# A nanobody interface with a Microcystis DUF29 protein

The target is a DUF29 domain-containing protein from Microcystis.

Target sequence: METNLYEQDYYLWLEKTISLLENRQFSELDLENLIEEIKDMSRRERQKLESLLTKLLEHLLKLTYWQSKRDYNKNKWRREILNFRIQIKRIISNKKDGTYNTNLASYLTEILEQCYEDACHLFVEGYGIDKRLLSATPMGAIDQILDENWFPEFLGED

Starting nanobody, numbered sequentially: QVQLVESGGGLVQPGGSLRLSCAASGFTFSPQAMGWYRQAPGKQRELVARFIATIDPDYADSVKGRFTISGDNAKNTVYLQMNSLKPEDTAVYYCNAKTIPEGNGSSIDKYWGQGTQVTVSS

Folding the sequences together gives this model.
């Protein structure tokens, strides 16, 4: 592989790297940059999951806590929640059989508390609520949060 | 033991005012929602006013502009200021609190006081 092709023309580097792999010319590979690209793919996927889970949790907080606009917005928020759930499931599902990728599903469990804290922060900043009045724990485990048939109970419901 | 204790009820003439208080005790953290409900004889209990985590209060249409809910986090107390009282406001008024238990964020525990009588009559 030519020195610095990765930095000079990324798409040409990709095309050449794919060609080298397809032709099994492994000694010609730019291994350092290829390994870094594979790490970046994993990082980008994890960052996408973090963003989606945080948005999902923020919307679940809206369904639980936000009285003044809830009746007007609850159907919109439910559709957005469904969309976030679909996107997360698409990322974590194995294409062959639709079961969850174990590593990605475990990652969601690992980041749940941090994403919940981030969602609470966004909710507080957006709506002027005292953070101490939000639940200290997420509304459920990942399986419940992703369950298309589940929505949190509204605090104003009797 | 969680307890909600209402006070401030009584007999008042039409057009008068009353201020209800609800003191909450036995919670490890302040409730996520507090509010007032009322029940007249032979009727279902209905929402009067509530706030959820101190976001804009919600009021029944029949009391808007006359009743004001407020809270005192330092004393775990919620108040209902009732002005321009009408005979149809006659009911037992109940304080309500709701919490989300630690470790089970999808469950809501609900607590009620014993009620305080408000009577608006000549």
């Amino acid at each position: 592989m030519e020195t610095n092709l990765y930095e000079q023309d990324y798409y040409l580097w990709l095309e050449k790297t794919i060609s080298l792999l397809e032709n099994r010319q492994f000694s010609e590979l730019d291994l350092e940059n290829l390994i870094e690209e594979i790490k970046d793919m994993s990082r980008r996927e994890r960052q996408k999951l973090e963003s989606l889970l945080t948005k999902l949790l923020e919307h679940l907080l809206k369904l639980t806590y936000w009285q003044s606009k809830r009746d007007y917005n609850k159907n919109k928020w439910r559709r957005e929640i469904l969309n976030f759930r679909i996107q997360i499931k698409r990322i974590i599902s194995n294409k062959k059989d639709g079961t969850y990728n174990t590593n990605l599903a475990s990652y969601l469990t690992e980041i749940l508390e941090q994403c919940y804290e981030d969602a609470c922060h966004l909710f507080v900043e957006g709506y002027g609520i005292d953070k101490r009045l939000l639940s200290a724990t997420p509304m459920g485990a990942i399986d419940q949060i992703l369950d298309e048939n589940w929505f949190p109970e509204f605090l104003g419901e009797d | 033991q969680v307890q909600l204790v209402e006070s401030g009820g009584g007999l008042v003439q039409p057009g008068g005012s009353l201020r209800l208080s609800c003191a909450a005790s036995g919670f490890t953290f302040s409730p996520q929602a507090m509010g007032w409900y009322r029940q007249a004889p032979g009727k279902q209990r209905e929402l009067v006013a509530r706030f959820i985590a101190t976001i804009d209060p919600d009021y029944a249409d029949s009391v808007k502009g006359r009743f004001t809910i407020s809270g005192d986090n330092a004393k775990n107390t919620v108040y209902l200021q009732m002005n321009s009282l009408k005979p149809e406001d006659t009911a037992v008024y109940y304080c309500n609190a709701k919490t989300i238990p630690e470790g089970n964020g999808s469950s809501i525990d609900k607590y009620w006081g014993q009620g305080t009588q408000v009577t608006v009559s000549s």

All structures and effects described here come from comparing predicted complexes, not from measurement.

## The binder loops and the target's C-terminal tail

Round 1 combines I52->L, S106->V and K110->D. Binder I52 rests against target Y65, Q67, F154 and L155, S106 hydrogen-bonds to target M139 and Q144, and K110 forms a salt bridge with target E153. The combination is predicted to weaken binding. No reliable pose emerges, but placing aspartate near an acidic tail is a plausible cause.

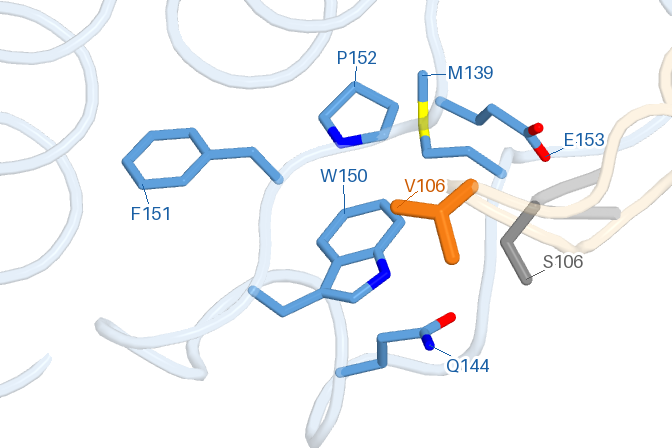
S106->V is overlaid on the earlier pose near target M139, Q144 and W150, with the old side chain gray, the new one orange and target residues blue. These views use one predicted model apiece and draw its polar contacts as dashes; the text goes by what most predictions agree on, which may be fewer bonds.

Round 2 tries P31->I, R50->S and T54->R. Binder P31 grazes target L133, T54 packs against it, and R50 hydrogen-bonds to target Q67 and the G156 backbone. The variant ranks lower, and its placement is uncertain. Serine is probably too short to replace arginine's bonds, though the mutations cannot be separated.

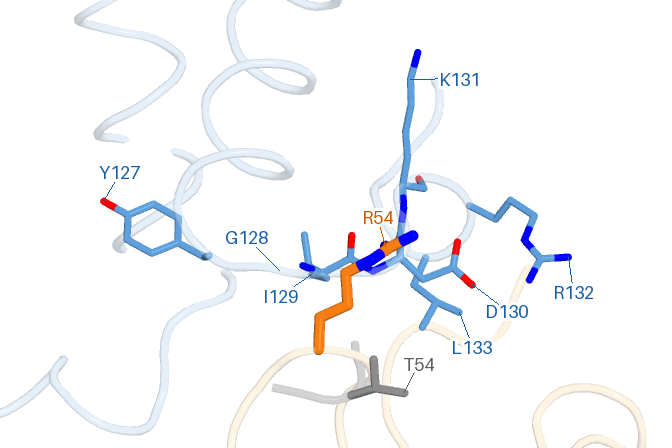
T54->R is superimposed on the earlier pose beside target I129 and L133.

Round 3 pairs Q32->E with I55->V. Binder Q32 lies against target Y65 and L155, and I55 against target W66 and I129. The pair is computed to be unfavorable. Without a dependable pose, one can only suggest that a charge suits this largely nonpolar surface poorly.

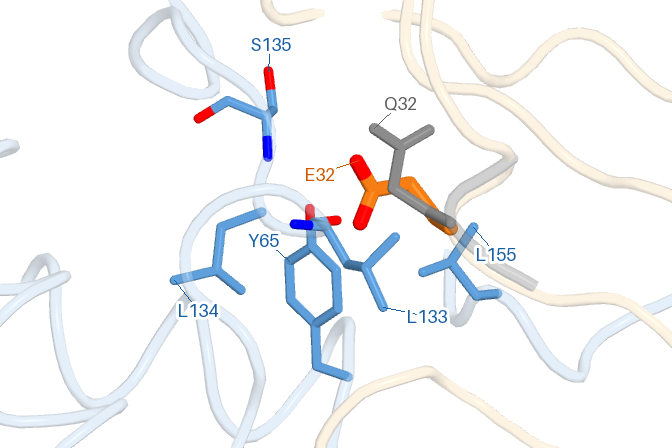
Q32->E is laid onto the earlier pose near target Y65, L133 and L155.

Round 4 introduces R50->K, P101->R and I108->W. Binder R50 bonds to target Q67 and G156, P101 has no lasting contact, and I108 packs against target E153 and L155. The predicted effect is damaging. The pose is again unresolved: lysine may fail to reproduce arginine's bonds, or tryptophan may crowd the tail.

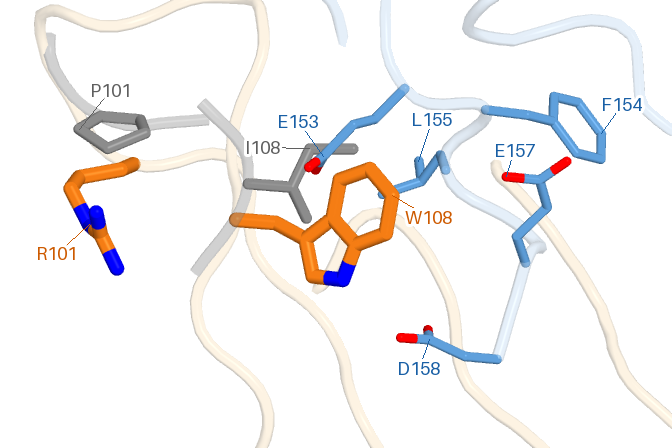
I108->W and P101->R are shown with target residues E153 to L155, E157 and D158.

## The hydrophobic patch and the surrounding loops

Round 5 makes A53->L and S107->K. Binder A53 touches target Y65, I129 and L133, while S107 has no steady partner. These mutations are predicted to strengthen binding, and both enter the working design.

L53 keeps alanine's contacts and also reaches target Y127 and L134, whereas K107 finds no partner. Better filling of a hydrophobic patch is the likely explanation, although leucine is not tested alone. The gain comes despite binder T54 loosening from target L133 and S106 losing its bond to target Q144.

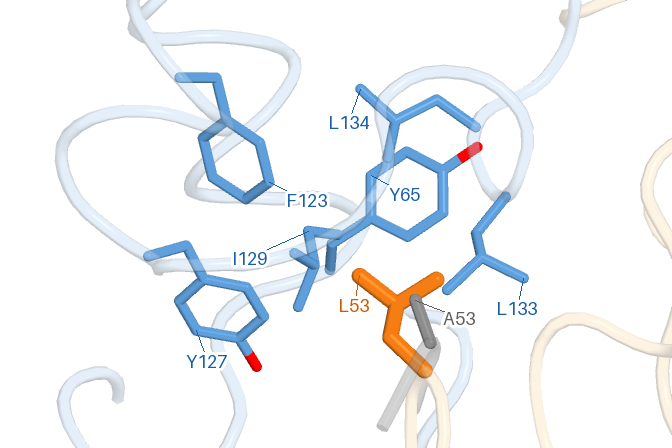
A53->L is shown among target Y65, F123, Y127, I129, L133 and L134.

Round 6 brings F29->S, D58->I and S106->G. Binder F29 makes no consistent contact, D58 packs against target Q67, and S106 shares a backbone hydrogen bond with target M139. The variant ranks higher and becomes the working design.

The mutated positions keep the same contacts, so these do not explain the result. Elsewhere, binder E102 now meets target A136, and the I108 backbone bonds to target E153. Glycine may let CDR3 settle differently, and removing aspartate may ease repulsion from the acidic tail.

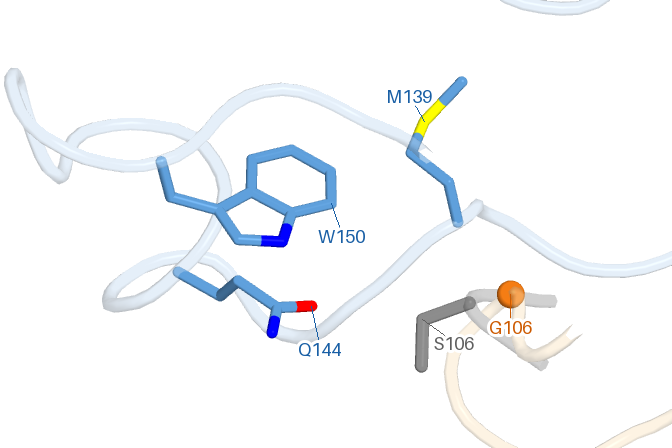
S106->G is shown beside target M139, Q144 and W150.

Round 7 applies P57->I, K98->R and E102->P. Binder P57 brushes target Q67, K98 bonds to the backbone of target L155 and E157, and E102 rests on target A136. The set is computed to be favorable, and all three are carried forward.

R98 retains lysine's bonds and adds a backbone bond to target G156 and a salt bridge with target D158. Its broad guanidinium group plausibly suits this run of oxygen atoms. I57 and P102 keep their predecessors' contacts but may reshape the loops, as binder D56, I100 and K110 also gain interactions.

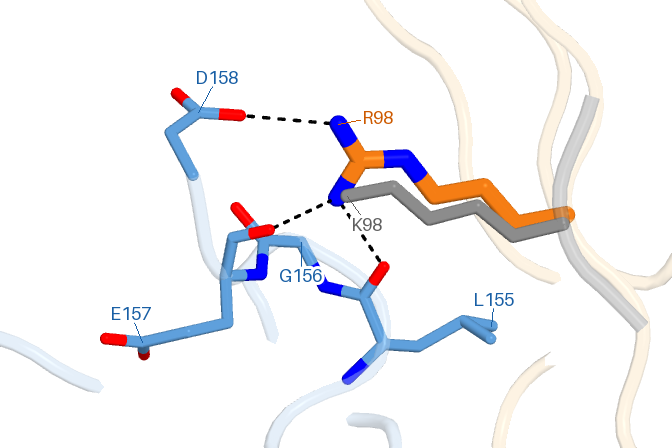
K98->R is shown with target L155, G156, E157 and D158.

## The edge of CDR2 and the CDR3 contact strip

Round 8 tests T54->R, I55->G and I100->V. Binder T54 skims target I129 and L133, I55 packs against target Y127 and I129, and I100 touches target Y65, S135 and L155. The changes are predicted to be tolerated, with no clear gain, so the working design stands.

R54 only grazes target L133, G55 loses contact, and V100 keeps the packing but loses a backbone bond to target S135. New backbone bonds from binder G105 to target M139 and Q144 may compensate.

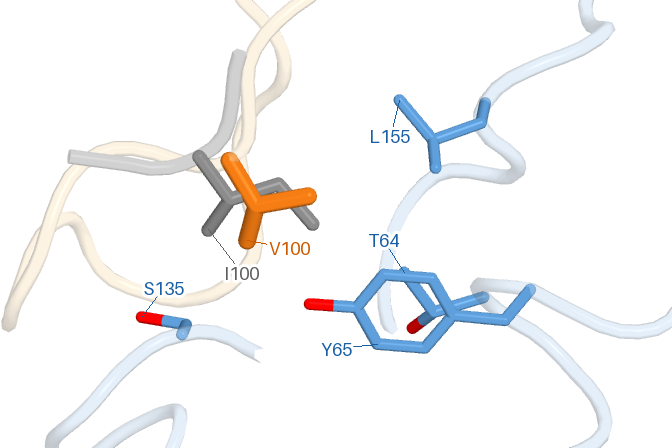
I100->V is shown near target T64, Y65, S135 and L155.

Round 9 combines I55->G, R98->K and I108->V. Binder I55 contacts target Y127 and I129, R98 engages the tail from target L155 to D158, and I108 lies on target E153 and L155. Binding is predicted to weaken greatly.

K98 loses target G156 and the D158 salt bridge, G55 loses its packing, and V108 keeps its partners. Binder R50 and D56 also lose backbone bonds to target Q67. Because G55 is tolerated in round 8, lysine is the leading suspect, though it is not isolated.

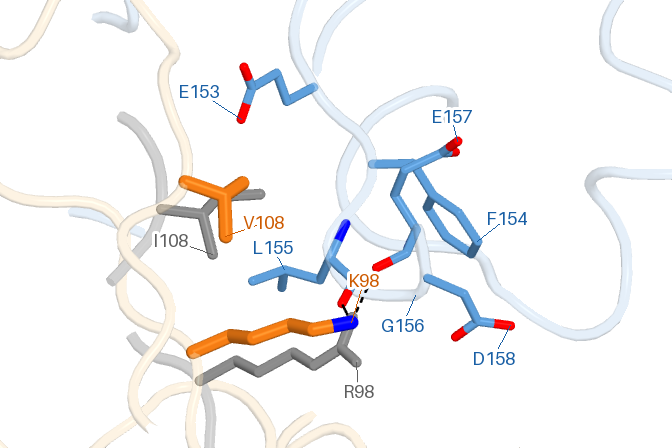
R98->K and I108->V are shown along target residues E153 to D158.

Round 10 makes Q32->E, T54->R and I58->D. Binder Q32 packs against target Y65 and bonds to the target L133 backbone, T54 lightly touches target I129 and L133, and I58 rests on target Q67. This variant ranks far lower.

E32 still packs but loses the hydrogen bond, probably because a carboxylate cannot donate to a backbone carbonyl. R54 has no steady partner, and D58 remains against target Q67. Given round 8, the added negative charges are likelier causes than the arginine.

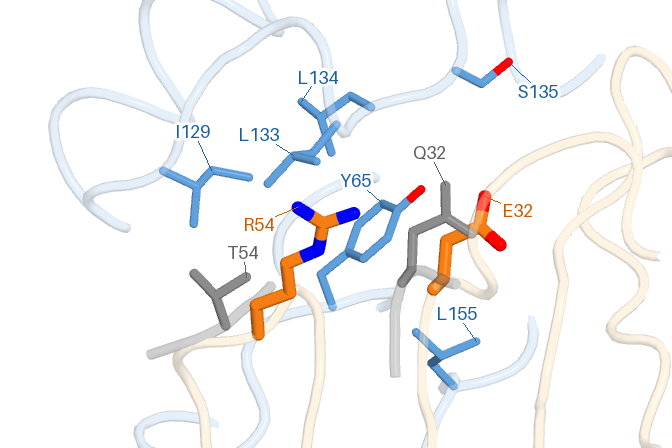
Q32->E and T54->R are shown with target Y65, I129, L133 and L155.

Round 11 pairs T54->R with I100->V. Binder T54 has only glancing contacts, while I100 packs against target Y65, S135 and L155. The computed effect is neutral, and neither is adopted.

R54 now packs against target L133, and V100 keeps Y65 and S135 but loses L155. Binder G105 gains backbone bonds while R98 loses its bond to target G156, so small gains and losses may cancel.

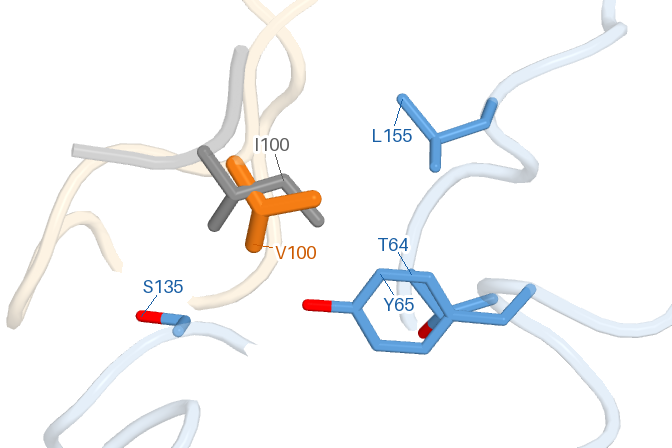
I100->V is shown beside target Y65, S135 and L155.

## Polar and nonpolar contacts around target Y65 to S68

Round 12 introduces Q32->H, T54->N and D56->N. Binder Q32 contacts target Y65 and L133, T54 sits at the periphery, and D56 forms a hydrogen-bond network with target Q67 and S68. The set is predicted to be severely damaging.

No trustworthy pose is available. Asparagine at 56 replaces an accepting oxygen with a donor group and could disrupt that network, while histidine may fail to mimic Q32.

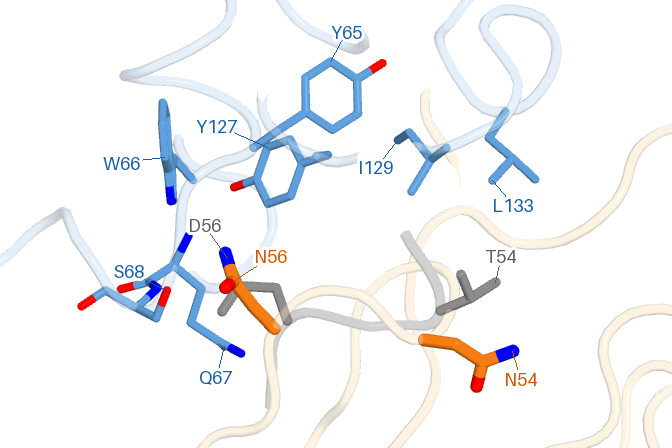
D56->N and T54->N are overlaid on the earlier pose near target Q67, S68, I129 and L133.

Round 13 tries I55->T and P101->S. Binder I55 packs against target Y127 and I129, and P101 just reaches target S135. The variant ranks about level with the working design, which is retained.

T55 keeps only target I129, S101 has no stable contact, and binder R98 and I100 each lose a bond. The small effect suggests that neither mutated side chain is essential.

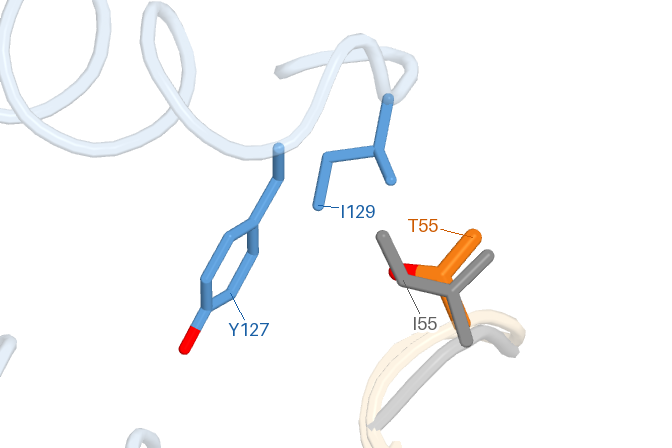
I55->T is shown beside target Y127 and I129.

Round 14 combines T54->R, I55->G and T99->R. Binder T54 grazes target I129 and L133, I55 rests on target Y127 and I129, and T99 has no regular partner. Predicted binding is essentially unchanged, and the mutations are set aside.

R54 packs against target L133, G55 loses contact, and R99 merely brushes target L155. These positions appear to offer little to gain or lose.

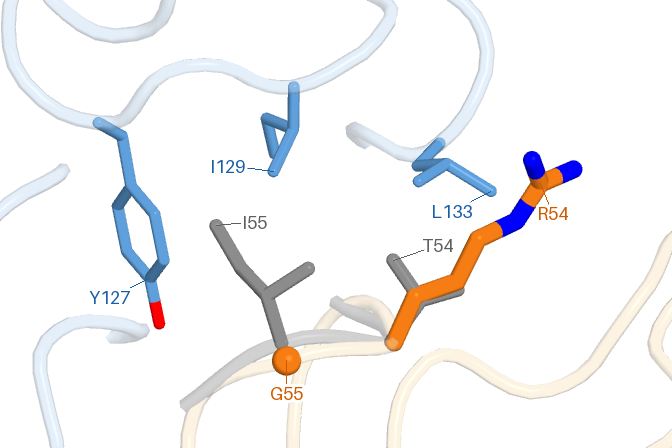
T54->R and I55->G are shown with target Y127, I129 and L133.

Round 15 applies L53->M, I100->V and I108->Y. Binder L53 nestles among target Y65, F123, I129, L133 and L134, I100 touches target Y65, S135 and L155, and I108 lies against target E153 and L155. The result is computed to be highly unfavorable.

The variant cannot be placed with confidence. Since V100 is tolerated in rounds 8 and 11, suspicion falls on flexible methionine replacing branched leucine, or on bulky tyrosine, which echoes the tryptophan of round 4.

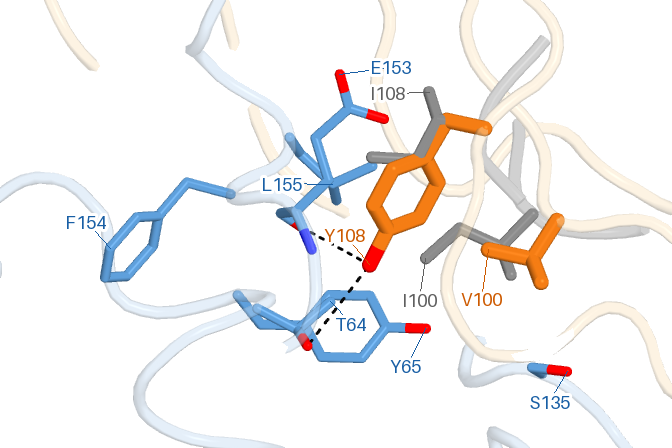
I108->Y and I100->V are shown near target Y65, S135, E153 and L155.

## What the target asks of a binder

The best design is that of round 7, carrying F29->S, A53->L, P57->I, D58->I, K98->R, E102->P, S106->G and S107->K. It ranks far above the start, and its predicted interface is moderately confident.

Final nanobody: QVQLVESGGGLVQPGGSLRLSCAASGFTSSPQAMGWYRQAPGKQRELVARFILTIDIIYADSVKGRFTISGDNAKNTVYLQMNSLKPEDTAVYYCNARTIPPGNGGKIDKYWGQGTQVTVSS

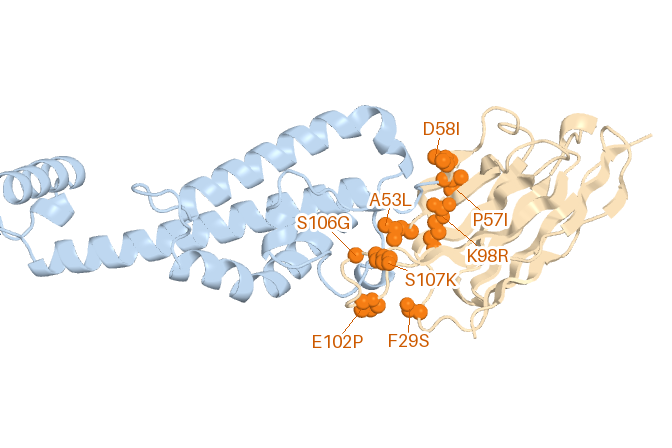
The whole complex shows the target in pale blue, the binder in pale orange and side chains that differ from the start as orange spheres.

The predictions favor aliphatic side chains on the target's nonpolar surfaces: binder L53 in the patch formed by target Y65, F123, I129, L133 and L134, with binder I52, I108 and isoleucine or valine at 100 around target L155 and Y65. The acidic tail appears best served by binder R50 and R98, supported by Y37 and K110. Binder D56 supplies hydrogen bonds to target Q67 and S68, and Q32 to the target L133 backbone. Binder positions 54 and 55 are comparatively permissive.

Because every variant carries several mutations, the cautions are inferences. The predictions argue against acidic residues at binder positions 32, 58 and 110, aromatic bulk at 108, and replacing R50, L53, D56 or R98, even with close chemical relatives.